Biochemist: Which surface of the target, a (2Fe-2S)-binding protein, does this antibody Fv cover?

Target: MPHPVAKRSAVPPGTTLRVEVDGVEVLLCNVDGEIYAVEDLCTHDGGPLDQGELQGCRIMCPRHGALFDVTSGRALTLPAVVPLPTYEVRIEGDDIFVEV

Starting design: VH: QVQLVQSGAEVKKPGSSVKVSCKASGGSINDFQVSWVRQAPGQGLEWMGWIWPIFDVTNYAQKFQGRVIITADESSNTAYMELNSLKSEDTAVYYCAKSSSGLPENPEEEPHGGLVIWGQGTMVTVSS VL: DIVLTQTPLSLPVSLGDQASISCRSSQSLVDDDGETYLHWYLQKPGQSPKLLIYKVSNRDSGVPDRFSGSGSGTDFTLKISRVEAEDLGVYFCSQPGSFLRITFGAGTKLELK

In silico complex, binder last:
Amino acid sequence: MPHPVAKRSAVPPGTTLRVEVDGVEVLLCNVDGEIYAVEDLCTHDGGPLDQGELQGCRIMCPRHGALFDVTSGRALTLPAVVPLPTYEVRIEGDDIFVEV
Amino acid sequence: QVQLVQSGAEVKKPGSSVKVSCKASGGSINDFQVSWVRQAPGQGLEWMGWIWPIFDVTNYAQKFQGRVIITADESSNTAYMELNSLKSEDTAVYYCAKSSSGLPENPEEEPHGGLVIWGQGTMVTVSS
Amino acid sequence: DIVLTQTPLSLPVSLGDQASISCRSSQSLVDDDGETYLHWYLQKPGQSPKLLIYKVSNRDSGVPDRFSGSGSGTDFTLKISRVEAEDLGVYFCSQPGSFLRITFGAGTKLELK
């Protein structure tokens, strides 16, 4: 019954992919082969994160340079202080499933 | 009180590389963002990029993307800027500077992104 | 990229004069938090630059009261009420690019007539 949101092969290591899951904008982040899912929303300014650069497990907000840890959602640098919502990810073969 | 002390002047040939060091004292380099700024003789200031040493995250000015590498080493409390494929136009004084940017667990006063502490500068001369 | 245009590029003065330096931005410098991010630096001869004014009008620690900043949106001014010899040098306006990409104006040299 659940549908995959993306192919694992569409999110190479060190890259991100924005997907919509049940009305939520989700950013898939590949950290050294592991897929993490956070809300595609900078908690500081309300803008999307999908244009930000992923470096290791850190995503940089493209508007203010605030850093977040995508494995936990933790805000790492000011001006951000509120963590990102995170979502459960399951991988079955090449299919990515996200529970929002 | 944080202080930044840079490595000494260098004379380089075109096509070579230079690596300038910026040693922090009075605080850990992991506690702040470090920017690199250069100034050609008689010219203005040109931002090159920054690093958050604690996270090893960098951000480079578009002009220098692909030629500049900014790094840091916690054990020596030192940031580095390496500029590759040097040209005569790269002759400049290179500065490191601490920006007013903060960590949530160690909030400084309201961060404003300004460069609040500067190293003394490192002259790099590129000539045949 | 945001361009900062300073005028004048050279400002000859006598000691005791009032001095005024303009900085114009190609885009509004008002950020999403409603604050305006425009800074001023002074570089004295043979020295590193030093932060003078942050966020338009706030003097950095140790900066004398004779320095004041003003402006809004795209149009900013630094004033020195009575120029002293220690004020001579090059003044740069700067914007921190919402902490992403820093840019500087070309500089205004404050020098004796």

Structural biologist: A patch of short strands and neighbouring loops. The heavy chain lies across target M60, L67 and the L76 to L78 stretch, while the light chain meets the loop carrying target H64. Numbering is sequential along each chain. All structures and outcomes here are computed predictions, untested by experiment.

Biochemist: Call the best design so far the template. Do heavy-chain F55L and V57G with light-chain L100E make it a better binder?

Structural biologist: No, a far worse one, by prediction, with no reliable placement on the target. In the template, heavy-chain F55 and V57 in CDR-H2 share target R58 and L67, and light-chain L100 in CDR-L3 rests against target M60, R63 and G65. Shrinking two hydrophobic side chains and charging a third probably undermines both patches.

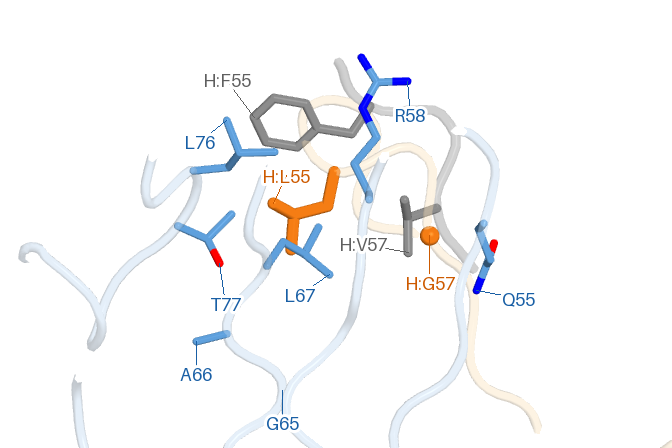
Heavy-chain F55L and V57G laid onto the template's pose near target R58 and L67, with old side chains gray, new ones orange and target residues blue. The close-ups each come from a single predicted structure, whose polar contacts are dashed; the text follows the consensus of the predictions, so the two can differ.

Biochemist: If heavy-chain F55L came with light-chain D31H and L100F, would binding suffer?

Structural biologist: Yes, predicted binding suffers badly, and the docking is uncertain. Histidine replaces the CDR-L1 aspartate that hydrogen-bonds to target H64, heavy-chain 55 loses its ring, and light-chain 100 grows bulkier. Any of these could be responsible.

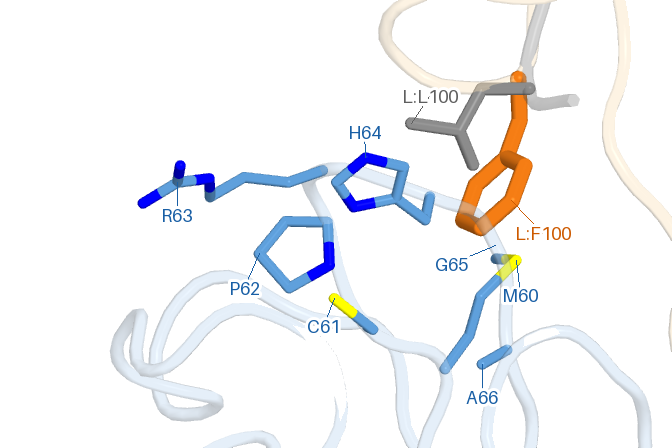
Light-chain L100F laid onto the template's pose beside target M60, R63 and G65.

Biochemist: True or false: heavy-chain L103M and P104V with light-chain S98W strengthen binding.

Structural biologist: True, predicted binding improves, and this becomes the template. In CDR-H3, heavy-chain V104 forms a backbone hydrogen bond with target L76, plausibly because valine has the amide hydrogen that proline lacks. Light-chain W98 keeps serine's contact with target H64 and extends to P79. Heavy-chain 103 only grazes the target either way.

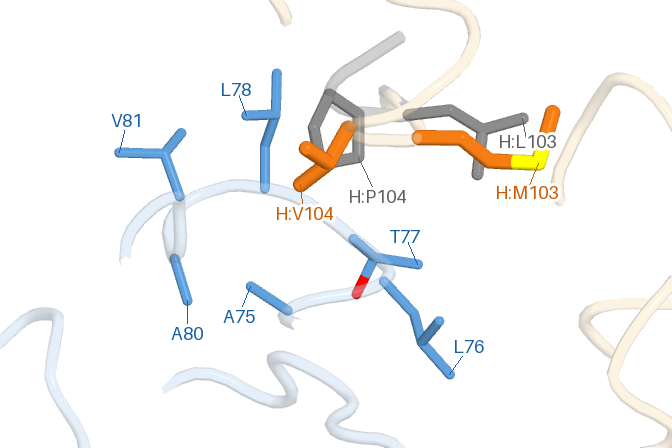
Heavy-chain P104V and L103M beside target A75, L76, T77 and L78.

Biochemist: Would ordering heavy-chain F55G, E105M and P111R give me a better binder?

Structural biologist: No, a much worse one is predicted, with no dependable pose. Glycine removes the ring lying against target R58, L67, L76 and T77. Methionine cannot keep heavy-chain E105's salt bridge to target R74, and arginine puts a charge where proline touched target L78.

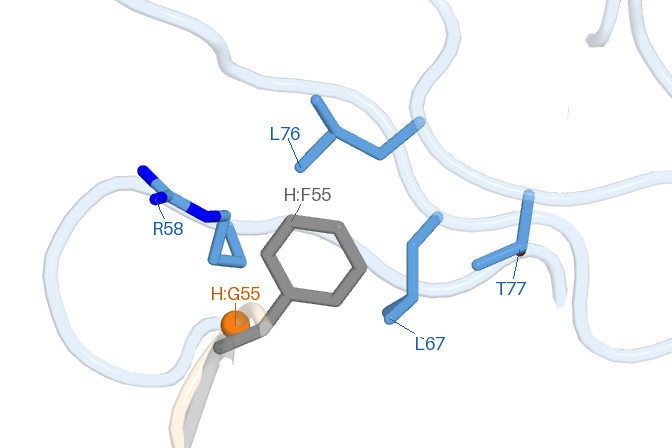
Heavy-chain F55G among target R58, L67, L76 and T77.

Biochemist: Do heavy-chain F55S, T58N and E105V improve the binder?

Structural biologist: No, it is modelled as far worse, and its position is unresolved. The same ring and salt bridge disappear. Heavy-chain T58 bonds to target Q55 through its backbone, which asparagine could also do, so I suspect the other two substitutions.

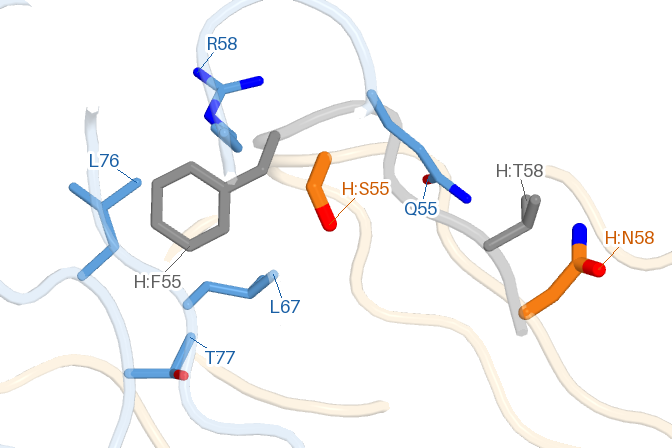
Heavy-chain F55S and T58N near target Q55, R58 and L67.

Biochemist: If heavy-chain V57T and M103T were made with light-chain D31T, would binding suffer?

Structural biologist: Yes, severely, in the prediction, and no convincing complex forms. Threonine is valine's size but brings a hydroxyl against target L67, and at light-chain 31 it may lose the bond to target H64. Heavy-chain M103 has little contact to lose.

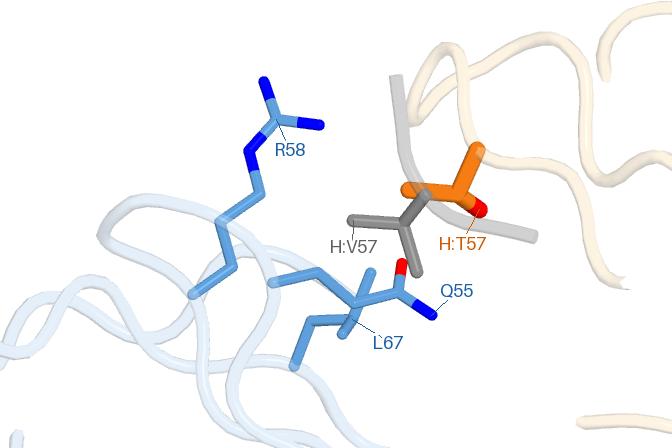
Heavy-chain V57T beside target Q55, R58 and L67.

Biochemist: True or false: heavy-chain V104I with light-chain D32S and L100F strengthens binding.

Structural biologist: False; computed binding gets weaker. Isoleucine keeps the backbone bond and adds target L78 and V81. Serine trades a like-charge approach to target D45 for a hydrogen bond to H44, and phenylalanine adds target P62 and H64. These all look like gains, so the contacts don't explain the decline.

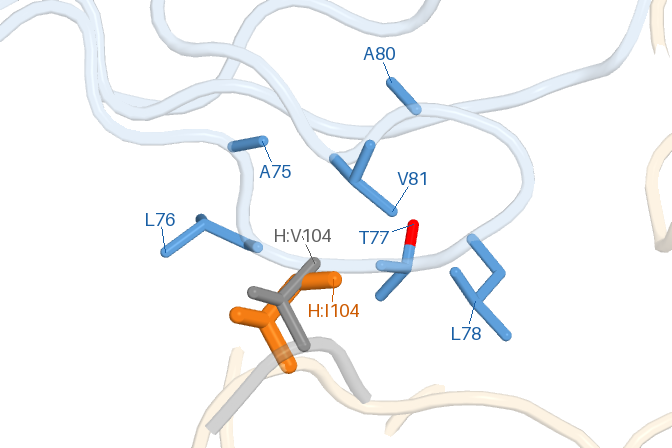
Heavy-chain V104I beside target L76, L78 and V81.

Biochemist: Would ordering heavy-chain V57Y, T58R and V116T get me a better binder?

Structural biologist: Yes, a better one is expected, and all three carry forward. Tyrosine keeps valine's contacts with target Q55, R58 and L67, reaches I59 and M60, and hydrogen-bonds to the backbone of target E53. Heavy-chain R58 retains the backbone bond to target Q55, and heavy-chain 116 makes no lasting contact. Light-chain F99 loses target L78 and P79, but the tyrosine's reach plausibly outweighs that.

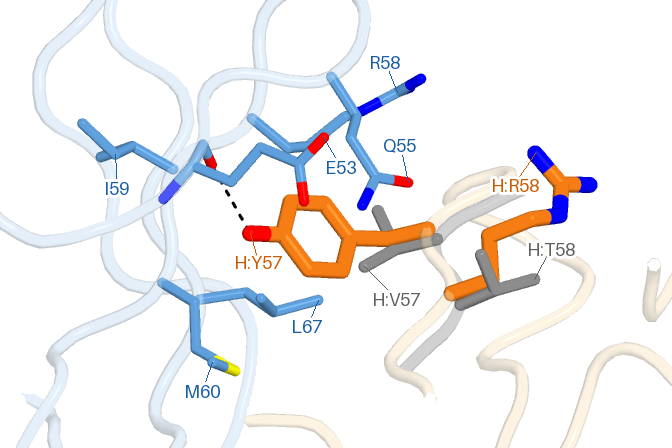
Heavy-chain V57Y and T58R near target E53, Q55, I59 and M60.

Biochemist: Do heavy-chain P53A and E105D with light-chain G34D make a better binder?

Structural biologist: No, it's about the same in the prediction, so the template stays. The shorter aspartate only brushes target R74, and the other two positions have no steady target contact. That suggests the salt bridge is dispensable here.

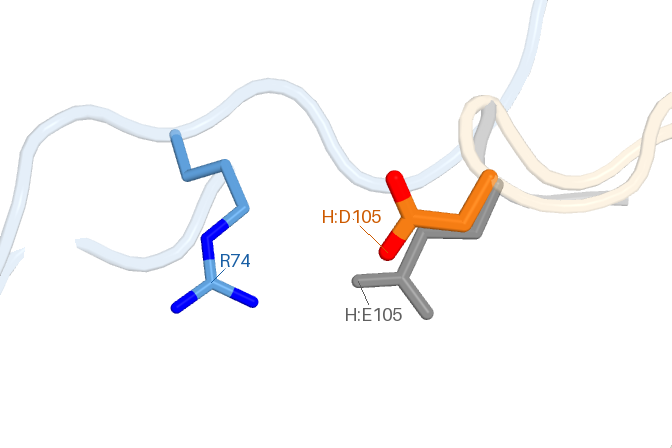
Heavy-chain E105D beside target R74.

Biochemist: If heavy-chain F55M and G102P were combined with light-chain L100A, would binding suffer?

Structural biologist: Yes, predicted binding drops sharply. Methionine touches the same target residues as phenylalanine, and proline keeps the backbone bond to target L78 while adding packing there. Alanine gives up target M60, P62 and R63 and touches only H64. That is the clearest loss, though a flexible methionine may also fill its site less well than a ring.

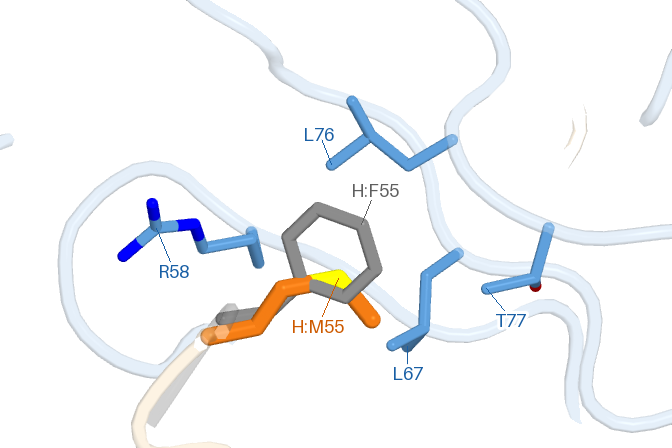
Heavy-chain F55M among target R58, L67, L76 and T77.

Biochemist: True or false: heavy-chain Y57D and P107H with light-chain D31I strengthen binding.

Structural biologist: False; modelled binding is far weaker, without a trustworthy pose. Aspartate replaces the tyrosine's broad packing with a charge near target E53 and L67, probably an unfavourable setting. Isoleucine cannot make the side-chain bond to target H64, while heavy-chain P107 only skimmed target L78.

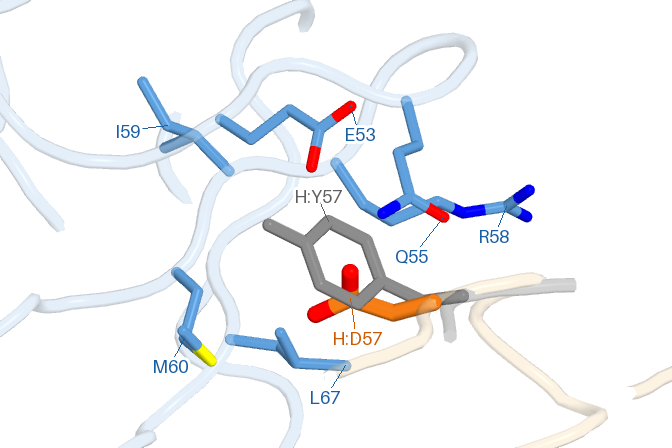
Heavy-chain Y57D laid onto the template's pose near target E53, M60 and L67.

Biochemist: Would ordering heavy-chain P111S with light-chain G34D and Y37L give me a better binder?

Structural biologist: Yes, a better one by prediction, and it becomes the template. Serine mostly withdraws from target L78, and neither CDR-L1 position touches the target steadily, before or after. Elsewhere, light-chain F99 regains target L78 and forms a backbone hydrogen bond with H64, light-chain D32 settles against target D45, and light-chain D31 loses its bond to target H64. The benefit may come indirectly, from loops resettling.

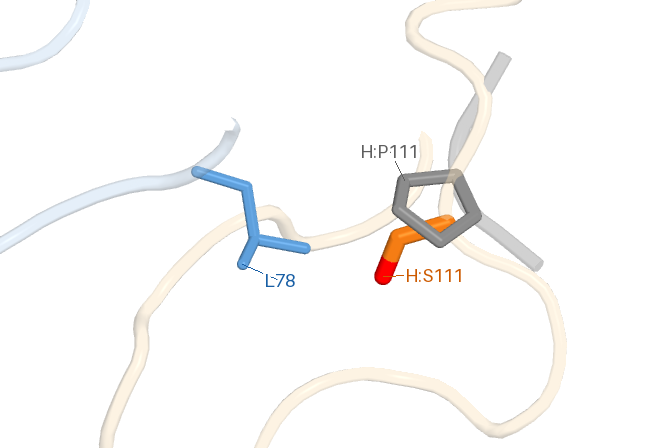
Heavy-chain P111S beside target L78.

Biochemist: Do heavy-chain Y57V and M103L with light-chain W98K improve the binder?

Structural biologist: No, it is predicted to be far worse. Valine loses target I59, M60 and the bond to E53, while lysine keeps target H64 but loses P79. Light-chain F99 picks up target P79 but drops its backbone bond, and heavy-chain 103 stays marginal. Removing both aromatic side chains is the likely cost.

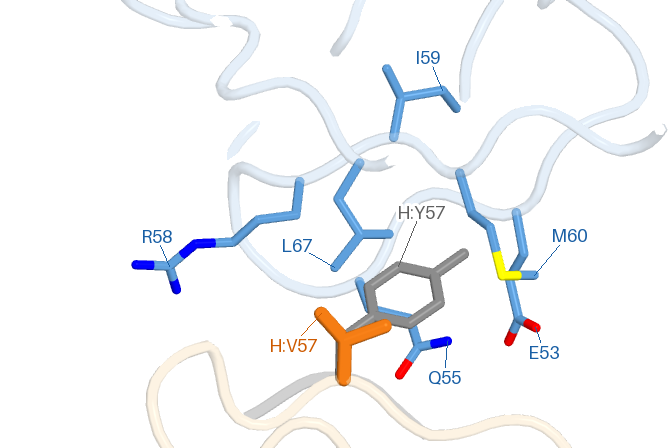
Heavy-chain Y57V near target E53, I59, M60 and L67.

Biochemist: If heavy-chain Y57I were made with light-chain D32S and L100D, would binding suffer?

Structural biologist: Yes, heavily, according to the model, which finds no credible pose. Isoleucine lacks the hydroxyl for target E53, and aspartate puts a charge where leucine covered target M60 and P62. Serine removes a like charge near target D45, but any relief is evidently insufficient.

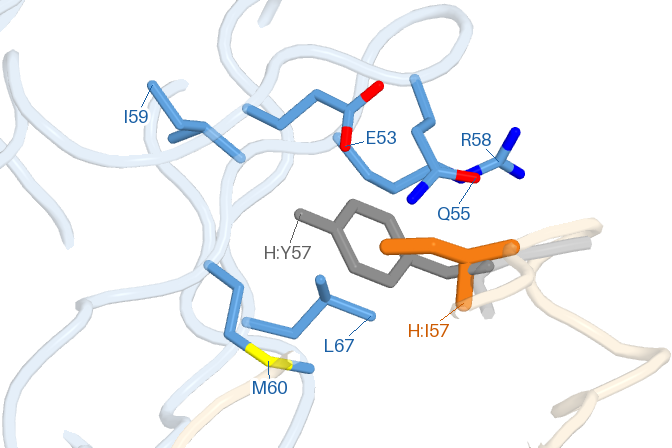
Heavy-chain Y57I near target E53, I59, M60 and L67.

Biochemist: Which design comes out best?

Structural biologist: The last template, predicted to be far better than the start, with a confidently modelled interface. It carries heavy-chain V57Y, T58R, L103M, P104V, P111S and V116T, and light-chain G34D, Y37L and S98W.

Final design: VH: QVQLVQSGAEVKKPGSSVKVSCKASGGSINDFQVSWVRQAPGQGLEWMGWIWPIFDYRNYAQKFQGRVIITADESSNTAYMELNSLKSEDTAVYYCAKSSSGMVENPEEESHGGLTIWGQGTMVTVSS VL: DIVLTQTPLSLPVSLGDQASISCRSSQSLVDDDDETLLHWYLQKPGQSPKLLIYKVSNRDSGVPDRFSGSGSGTDFTLKISRVEAEDLGVYFCSQPGWFLRITFGAGTKLELK

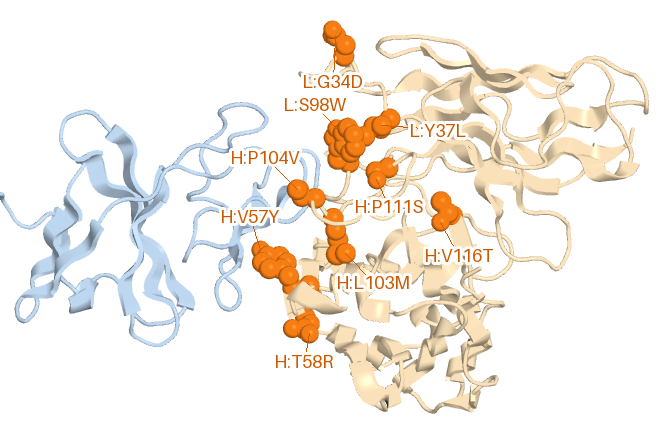
The whole final complex, with the target pale blue, the binder pale orange and side chains that differ from the start as orange spheres.

Biochemist: So what does this target want from a binder?

Structural biologist: The predictions favor aromatic side chains over its strands: heavy-chain W50 on target M60, W52 and F55 on target L67 and T77, and Y57 reaching the backbone of target E53. In CDR-H3, they favor backbone bonds from heavy-chain G102 and V104 to target L78 and L76, with a small hydrophobic residue at 104. Around target H64, they favor light-chain W98, F99 and a medium-sized hydrophobic L100.

They argue against replacing heavy-chain F55, shrinking or charging heavy-chain 57, and making light-chain 100 tiny, acidic or aromatic. Mutants replacing light-chain D31 also fare badly, whereas the salt bridge to target R74 seems optional. Every mutant combines three substitutions, so each single-position preference remains an inference.